The binder covered a patch made mostly of β-strands on the target, a DUF1883 domain-containing protein from Alkalicoccus. The patch took in a strand near the target's N-terminus, another near its C-terminus and an adjacent acidic turn. The binder was a nanobody (VHH) of 123 residues.

Target sequence: MAQKQLYRYLREGDTLEVDADDEVQVYLMDLTNFRKYQSSQSFFRYGGKITRSPSRIKVPKTGPWYIVVNSSEHRKKPVHYTISFI

Starting nanobody: QVQLQESGGGLVQAGGSLRLSCTASGRTFSLNVMGWFRQAPGKDREFVAAIELNGNLADNAGSVKGRFTISRDNAKNTVYLQMNSLKPEDTAVYYCAAGRALFSTRPSAFDYWGQGTQVTVSS

Structure prediction before any mutation:
Amino acid sequence: MAQKQLYRYLREGDTLEVDADDEVQVYLMDLTNFRKYQSSQSFFRYGGKITRSPSRIKVPKTGPWYIVVNSSEHRKKPVHYTISFI
Amino acid sequence: QVQLQESGGGLVQAGGSLRLSCTASGRTFSLNVMGWFRQAPGKDREFVAAIELNGNLADNAGSVKGRFTISRDNAKNTVYLQMNSLKPEDTAVYYCAAGRALFSTRPSAFDYWGQGTQVTVSS
């Protein structure tokens, strides 16, 4: 499975909108939890599996954040998605 | 207010390589994503690869995974598509696209498009 991430300084109340035509995972994590995630430790995240479109993830606190996108690399039909700030 | 200029297409034998380039000009500071789409005759335009301009996110269509690599040179406002191990089914017009979305694999989310460059892969 492909794992991709963005690192952005975000402000409380910023909202990510995810629009996908099938299953995709989008996590929002602070640095502490991203380190835990990379180390296969128990971690906390916002967002998750996107099962409705559009879905929204609100930034809960001003600071640096990681946005992690997971999609299946083994599907014959590609999953198309858009991630935007609204 | 953004113009995209593509280059690097052509005719190549199966197993060969090509590198496509796309340079953005104009008001490029608003762009967050650039990518490549392709359209073979009689088919819908399909996603090939996209790269986020201000971070590490890149994604590729499964059909080109391991063979095509998207990269960027922000100093030149240019993205590249390195195409290796080319197959006849890669034959298509390749379009560069740019958008304001944080990231997308959908054509509808790209605001600006190049004119396209033909890639033809012979057996």

Residues are numbered sequentially along each chain, not by an antibody scheme. All structures and outcomes here were predicted by computer, and none was tested experimentally.

At the start, the nanobody's CDR3 ran along target residues H80 to F85, pairing backbone to backbone with Y81 and I83, while CDR2 lay over target K4, L6 and R8. Each variant was made from the best design so far and compared with it.

## Variant 1: N56Y

With N56Y in CDR2, predicted binding was essentially unchanged. The asparagine had only grazed target Q5, and the tyrosine did the same. An aromatic ring can bury much more surface, but this one apparently found none within reach. The starting design was retained.

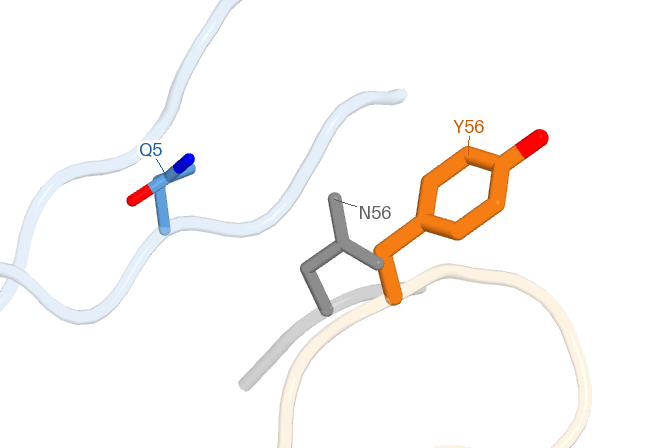
N56Y beside target Q5, with the old side chain in gray, the new one in orange and target residues in blue. These views use one predicted model apiece and draw its polar contacts as dashes; a bond that most other predictions lack is treated as absent in the text.

## Variant 2: N54I/N56F

The CDR2 pair N54I/N56F was computed to be about neutral and was not kept. Isoleucine brushed target R8 as lightly as asparagine had, while F56 lost the faint contact with target Q5. Both positions seemed too peripheral for these hydrophobic groups to become buried.

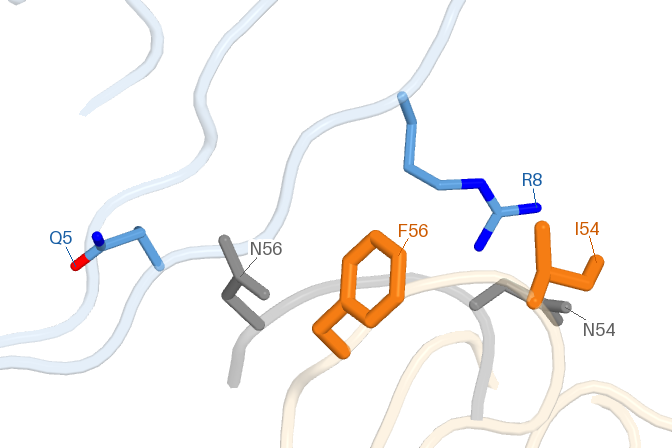
N54I/N56F with target Q5 and R8.

## Variant 3: L57I

L57I, also in CDR2, left the modelled interface about as good as before. Leucine had rested against target K4 and L6; isoleucine kept both and added Q5, although binder D59 lost its hydrogen bond to target Y81. One aliphatic side chain could apparently stand in for the other, and leucine stayed.

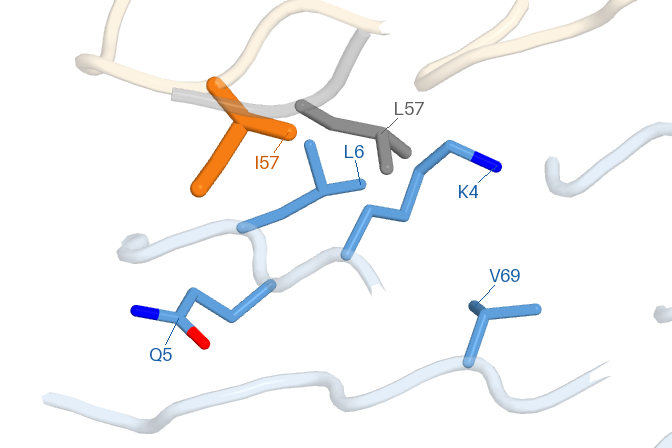
L57I with target K4, Q5, L6 and V69.

## Variant 4: N32F/E52D

Combining N32F in CDR1 with E52D in CDR2 made no real difference to predicted binding. F32 gave up a marginal contact with target R8. The shorter D52 still touched target L6 but lost the salt bridge to R8, suggesting that this charge pair contributed little. Neither edit was carried forward.

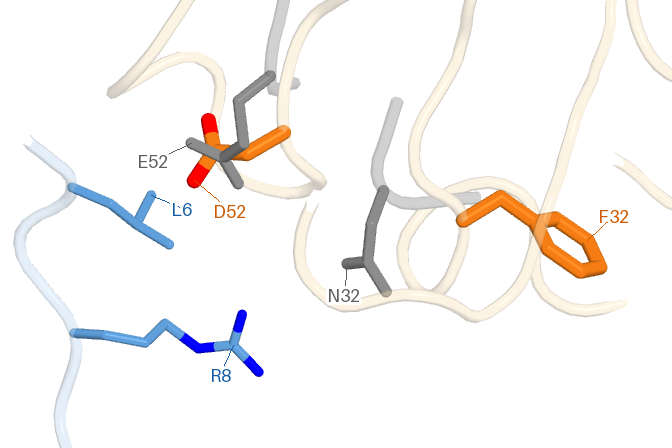
N32F/E52D with target L6 and R8.

## Variant 5: L102F

The CDR3 variant L102F was predicted to bind worse and was dropped. Leucine had nestled among target L6, I83 and F85, with a backbone hydrogen bond to I83. Phenylalanine kept all of this and also reached target R8 and I67, so lost contacts could not explain the result. The rigid ring may have fitted this hydrophobic patch less comfortably.

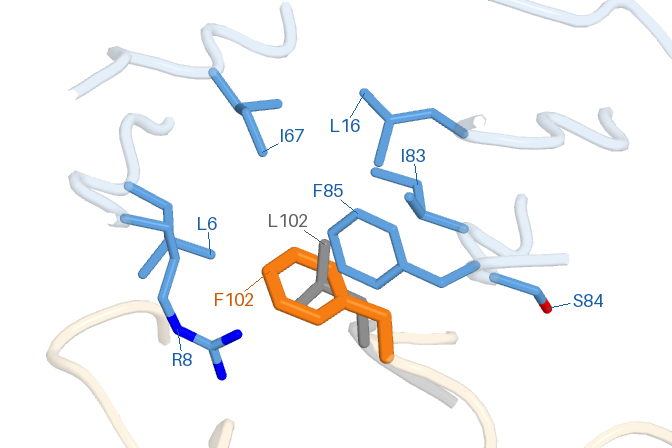
L102F among target L6, R8, I67, I83 and F85.

## Variant 6: L57K/R106S

L57K/R106S was computed to be unfavorable and was discarded. In CDR2, K57 traded side-chain packing on target K4 and L6 for a hydrogen bond from its own backbone to K4. In CDR3, arginine had formed a salt bridge with target D19 and lain against A20, H80 and Y81, whereas serine only skimmed H80, Y81 and T82. Either loss could have been responsible.

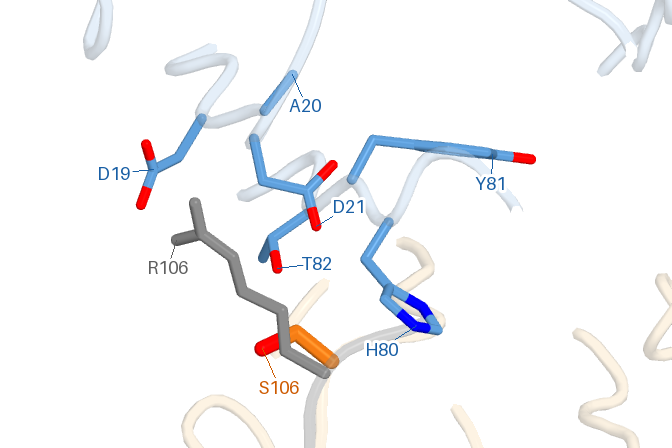
R106S with target D19, A20, H80, Y81 and T82.

## Variant 7: L57M/S104P

With L57M/S104P, the modelled interface deteriorated sharply, and the pair was rejected. No reliable binding pose emerged, so new contacts could not be read. In CDR3, S104 had hydrogen-bonded to target T82 and the backbone of Y81. Proline lacks both a hydroxyl and a backbone NH, making it the likelier cause, but its effect was not separated from that of replacing L57.

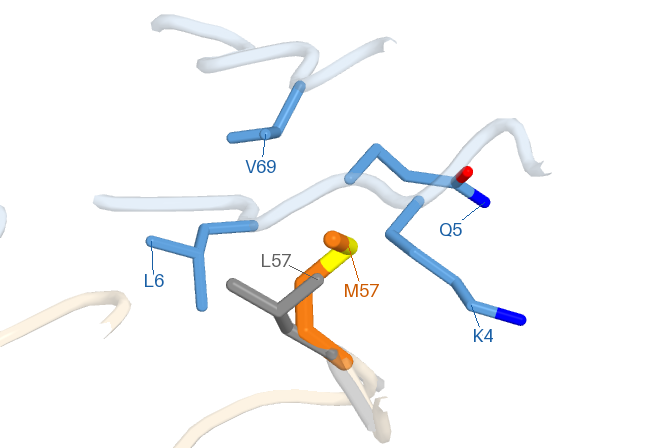
L57M near target K4, Q5, L6 and V69, with the variant laid onto the earlier design's pose.

## Variant 8: V33S/F103I

Predicted binding was improved by V33S/F103I, which became the best design so far. Position 33 in CDR1 had no lasting target contact with either side chain. In CDR3, isoleucine kept the backbone hydrogen bond to target I83 and leaned on that residue, where phenylalanine had leaned on Y81. Binder L57 also reached target V69. A β-branched residue may have suited the strand pairing, though neither edit was tested alone.

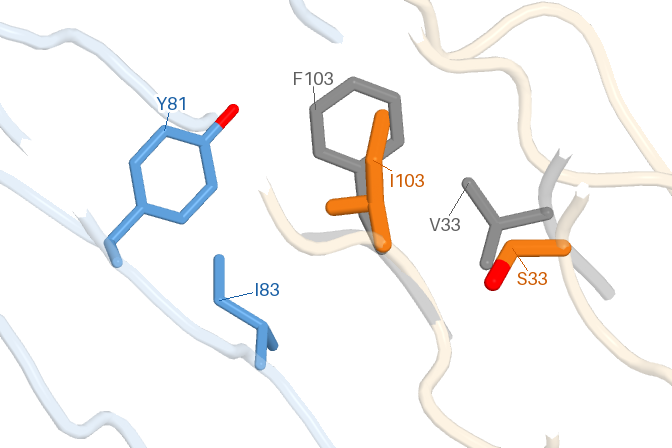
V33S/F103I with target Y81 and I83.

## Variant 9: L57F/A109I

L57F/A109I reduced predicted binding, so both edits were set aside. F57 added target L6 to its contacts with K4 and V69, and I109 in CDR3 pressed against target T82, which alanine had hardly reached. Binder D59 gained contact with target K4, but binder R106 lost its packing on target H80 and Y81. The added bulk may have disturbed neighboring side chains.

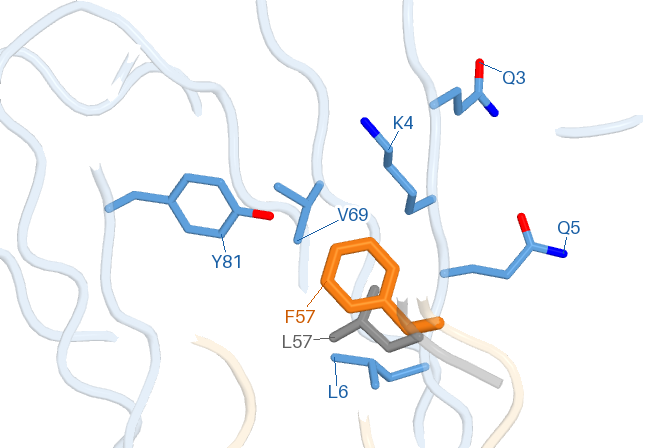
L57F with target K4, L6, V69 and Y81.

## Variant 10: G55P/I103M

For G55P/I103M, the computed outcome was about even. P55 in CDR2 lost a light touch on target L6, while the flexible M103 spread over target K4, L6, V69, Y81 and I83 and preserved the backbone bond to I83. The pose shifted, with new hydrogen bonds to target K4, Y7 and R8, but binder L57 left target K4 and V69, and binder D59 lost its bond to target Y81. Gains and losses apparently cancelled, and the edits were not kept.

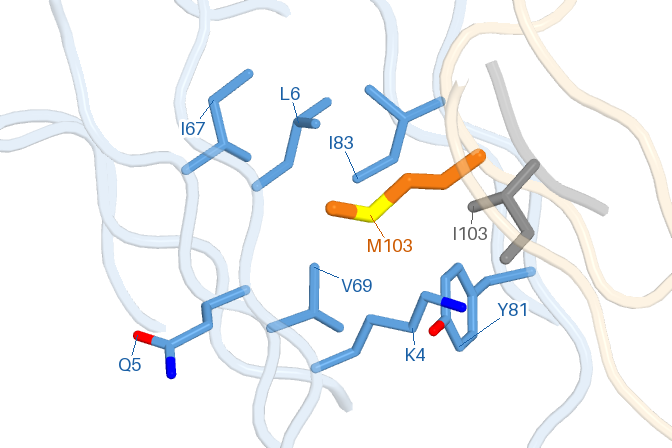
I103M with target K4, L6, V69, Y81 and I83.

## Variant 11: L57K/D59W

The CDR2 variant L57K/D59W was predicted to bind far worse and was abandoned. The model could no longer place the nanobody with confidence. L57 had contacted target K4 and V69, and D59 had hydrogen-bonded to target Y81. Adding a positive charge and removing a negative one near target K4 may have been costly, as may the bulk of tryptophan.

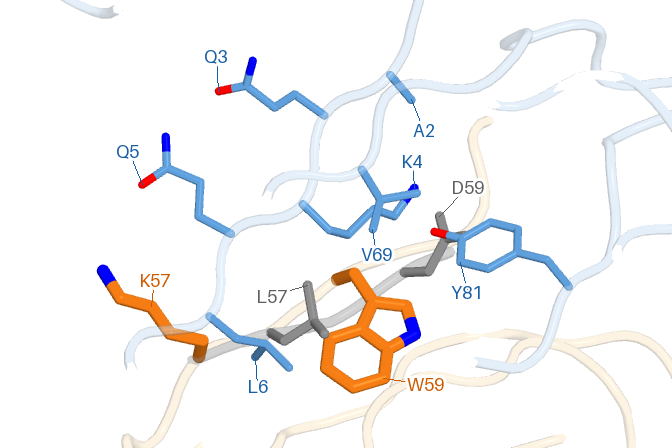
L57K/D59W with target K4, L6, V69 and Y81.

## Variant 12: N56T/T105N

Predicted binding held roughly steady with N56T/T105N. T56 turned a glancing contact into a hydrogen bond with the backbone of target Q5. In CDR3, N105 kept the pairing with target Y81, exchanged a hydrogen bond to H80 for packing against it, and bonded to the backbone of V79. The new bonds may have done little more than replace bonds to water. Neither edit was adopted.

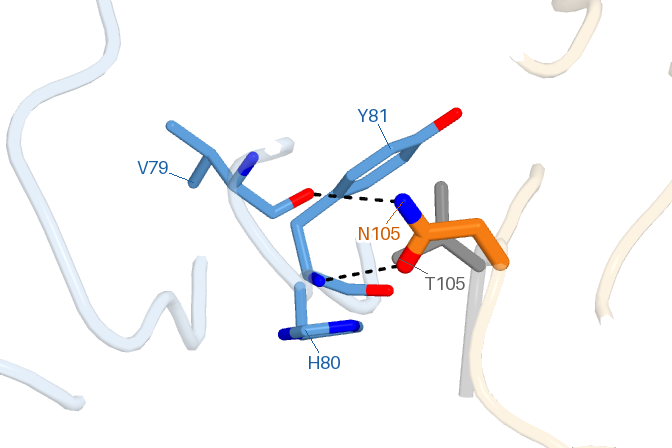
T105N with target V79, H80 and Y81.

## Variant 13: N56P/S104T

N56P/S104T was computed to be strongly unfavorable and was dropped. The complex had no dependable pose. N56 had made only slight contact with target Q5 and L6, but proline could have distorted CDR2. Threonine retains the hydroxyl of S104, yet its extra methyl group may have crowded target Y81 and T82. This was another large loss involving position 104, again with a second edit present.

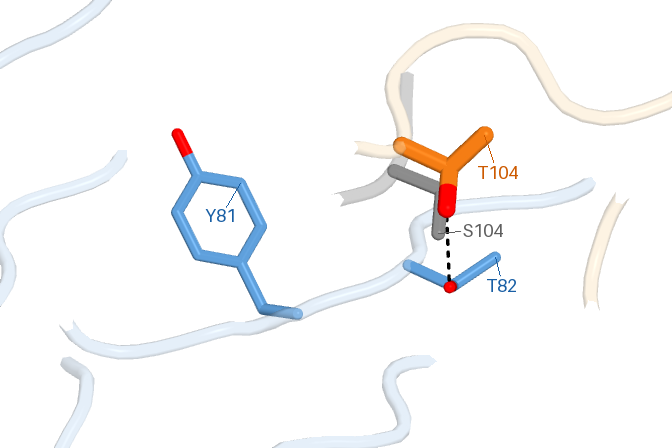
S104T with target Y81 and T82.

## Variant 14: T105Q

The modelled interface improved greatly with T105Q, making this the best design so far. Glutamine gave up threonine's hydrogen bond to target H80, lay against both H80 and Y81, and still bonded to the Y81 backbone. Its longer side chain may have covered the two rings better, though the similar contacts of N105 left the size of the gain unexplained.

Nearby, binder I103 moved from target I83 to Y81, and binder N54 settled against target R8. Binder D59 swapped its bond to target Y81 for contact with K4, and binder L57 lost target V69.

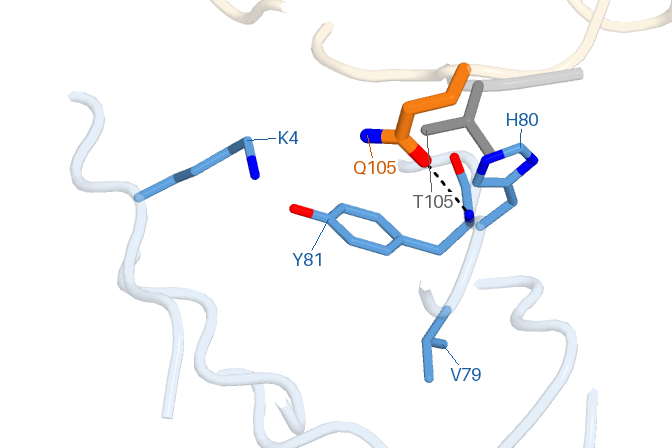
T105Q with target K4, V79, H80 and Y81.

## Variant 15: R106S

On its own, R106S lowered predicted binding, and arginine was retained. It had formed salt bridges with target D19 and D21, bonded to the D19 backbone and lain along A20, H80 and Y81. Serine merely grazed target T82. Binder S104 also lost its bond to the target Y81 backbone, and binder A109 its contact with T82. A long, positive side chain appeared to suit this acidic spot, which could account for some of the loss in variant 6.

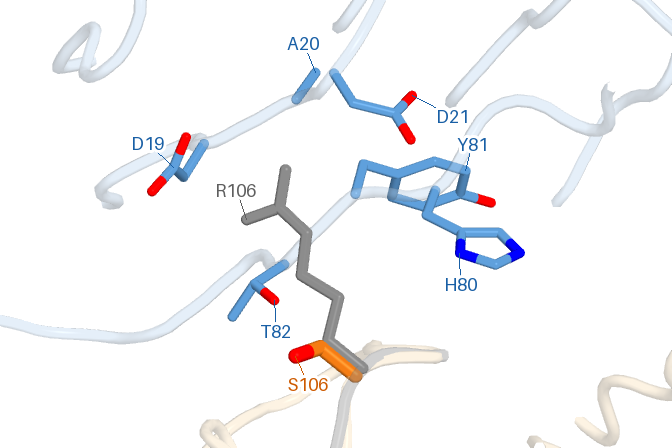
R106S with target D19, A20, D21, H80, Y81 and T82.

## Variant 16: L57N

L57N was computed to be unfavorable and was not kept. Asparagine replaced leucine's packing on target K4 and L6 with a hydrogen bond to the Q5 backbone. Neighboring binder residues gained contacts with target K4 and L6, while binder N54 lost target R8. Since isoleucine had been tolerated, aliphatic packing here seemed worth more than a polar bond.

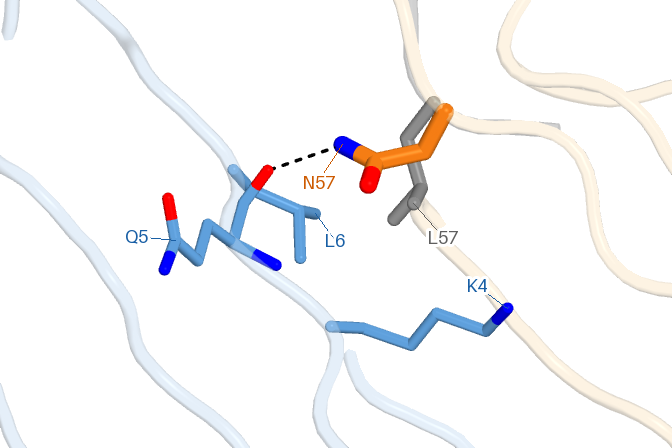
L57N with target K4, Q5 and L6.

## Variant 17: E52Y

The CDR2 variant E52Y was predicted to bind better and became the best design so far. Glutamate had rested on target L6 and formed a salt bridge with R8, whereas tyrosine made only faint contact with L6. The contacts did not explain the gain. As in variant 4, the salt bridge appeared dispensable.

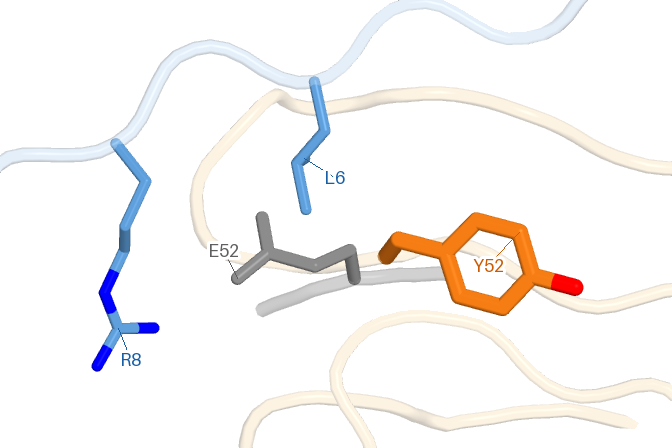
E52Y with target L6 and R8.

## Variant 18: N54D

N54D left predicted binding about where it was, and asparagine stayed. Aspartate kept the contact with target R8, added a salt bridge to it and reached target L6. Framework residue K65 of the binder also paired with target E73. Exposed salt bridges often barely repay the cost of shedding water, which may explain the lack of benefit.

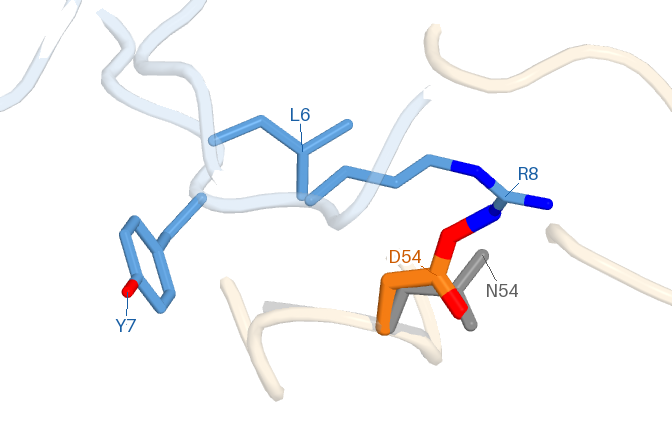
N54D with target L6, Y7 and R8.

## What the target favors

The best design overall carried V33S/E52Y/F103I/T105Q. It was predicted to bind far better than the starting nanobody, and its interface was modelled with confidence.

Final nanobody: QVQLQESGGGLVQAGGSLRLSCTASGRTFSLNSMGWFRQAPGKDREFVAAIYLNGNLADNAGSVKGRFTISRDNAKNTVYLQMNSLKPEDTAVYYCAAGRALISQRPSAFDYWGQGTQVTVSS

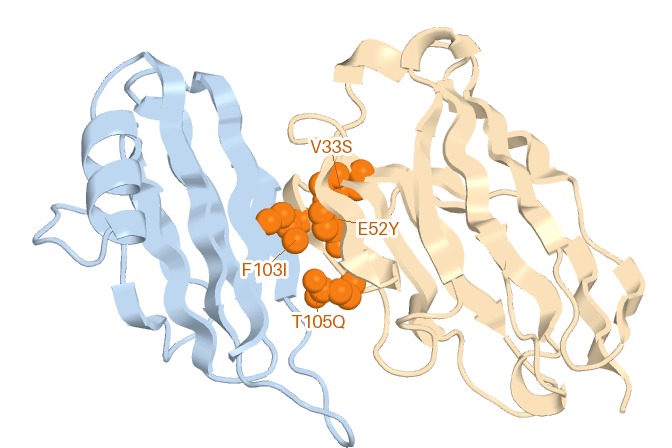
The final complex, with the target in pale blue, the binder in pale orange and side chains that differ from the start as orange spheres.

The predictions favored a CDR3 paired with the target's backbone at Y81 and I83, with binder positions 102 to 106 carrying the interface. Leucine was preferred to phenylalanine at 102, against target I83 and F85. Isoleucine suited 103, against target L6 and Y81, though it arrived together with V33S. Serine at 104 bonded to target Y81 and T82, glutamine at 105 covered target H80 and Y81, and arginine at 106 met target D19 and D21.

In CDR2, the predictions favored leucine or isoleucine at 57, beside target K4, which also formed a salt bridge with binder D59 in the final design. Tyrosine was preferred at 52, for no clear structural reason. Binder positions 54 and 56 tolerated several side chains, and salt bridges to target R8 showed no evident benefit.

The predictions argued against a ring at binder position 102, a small polar residue at 57 and the loss of arginine at 106. Replacing binder S104 or D59 also looked risky, although those edits were only tested in pairs.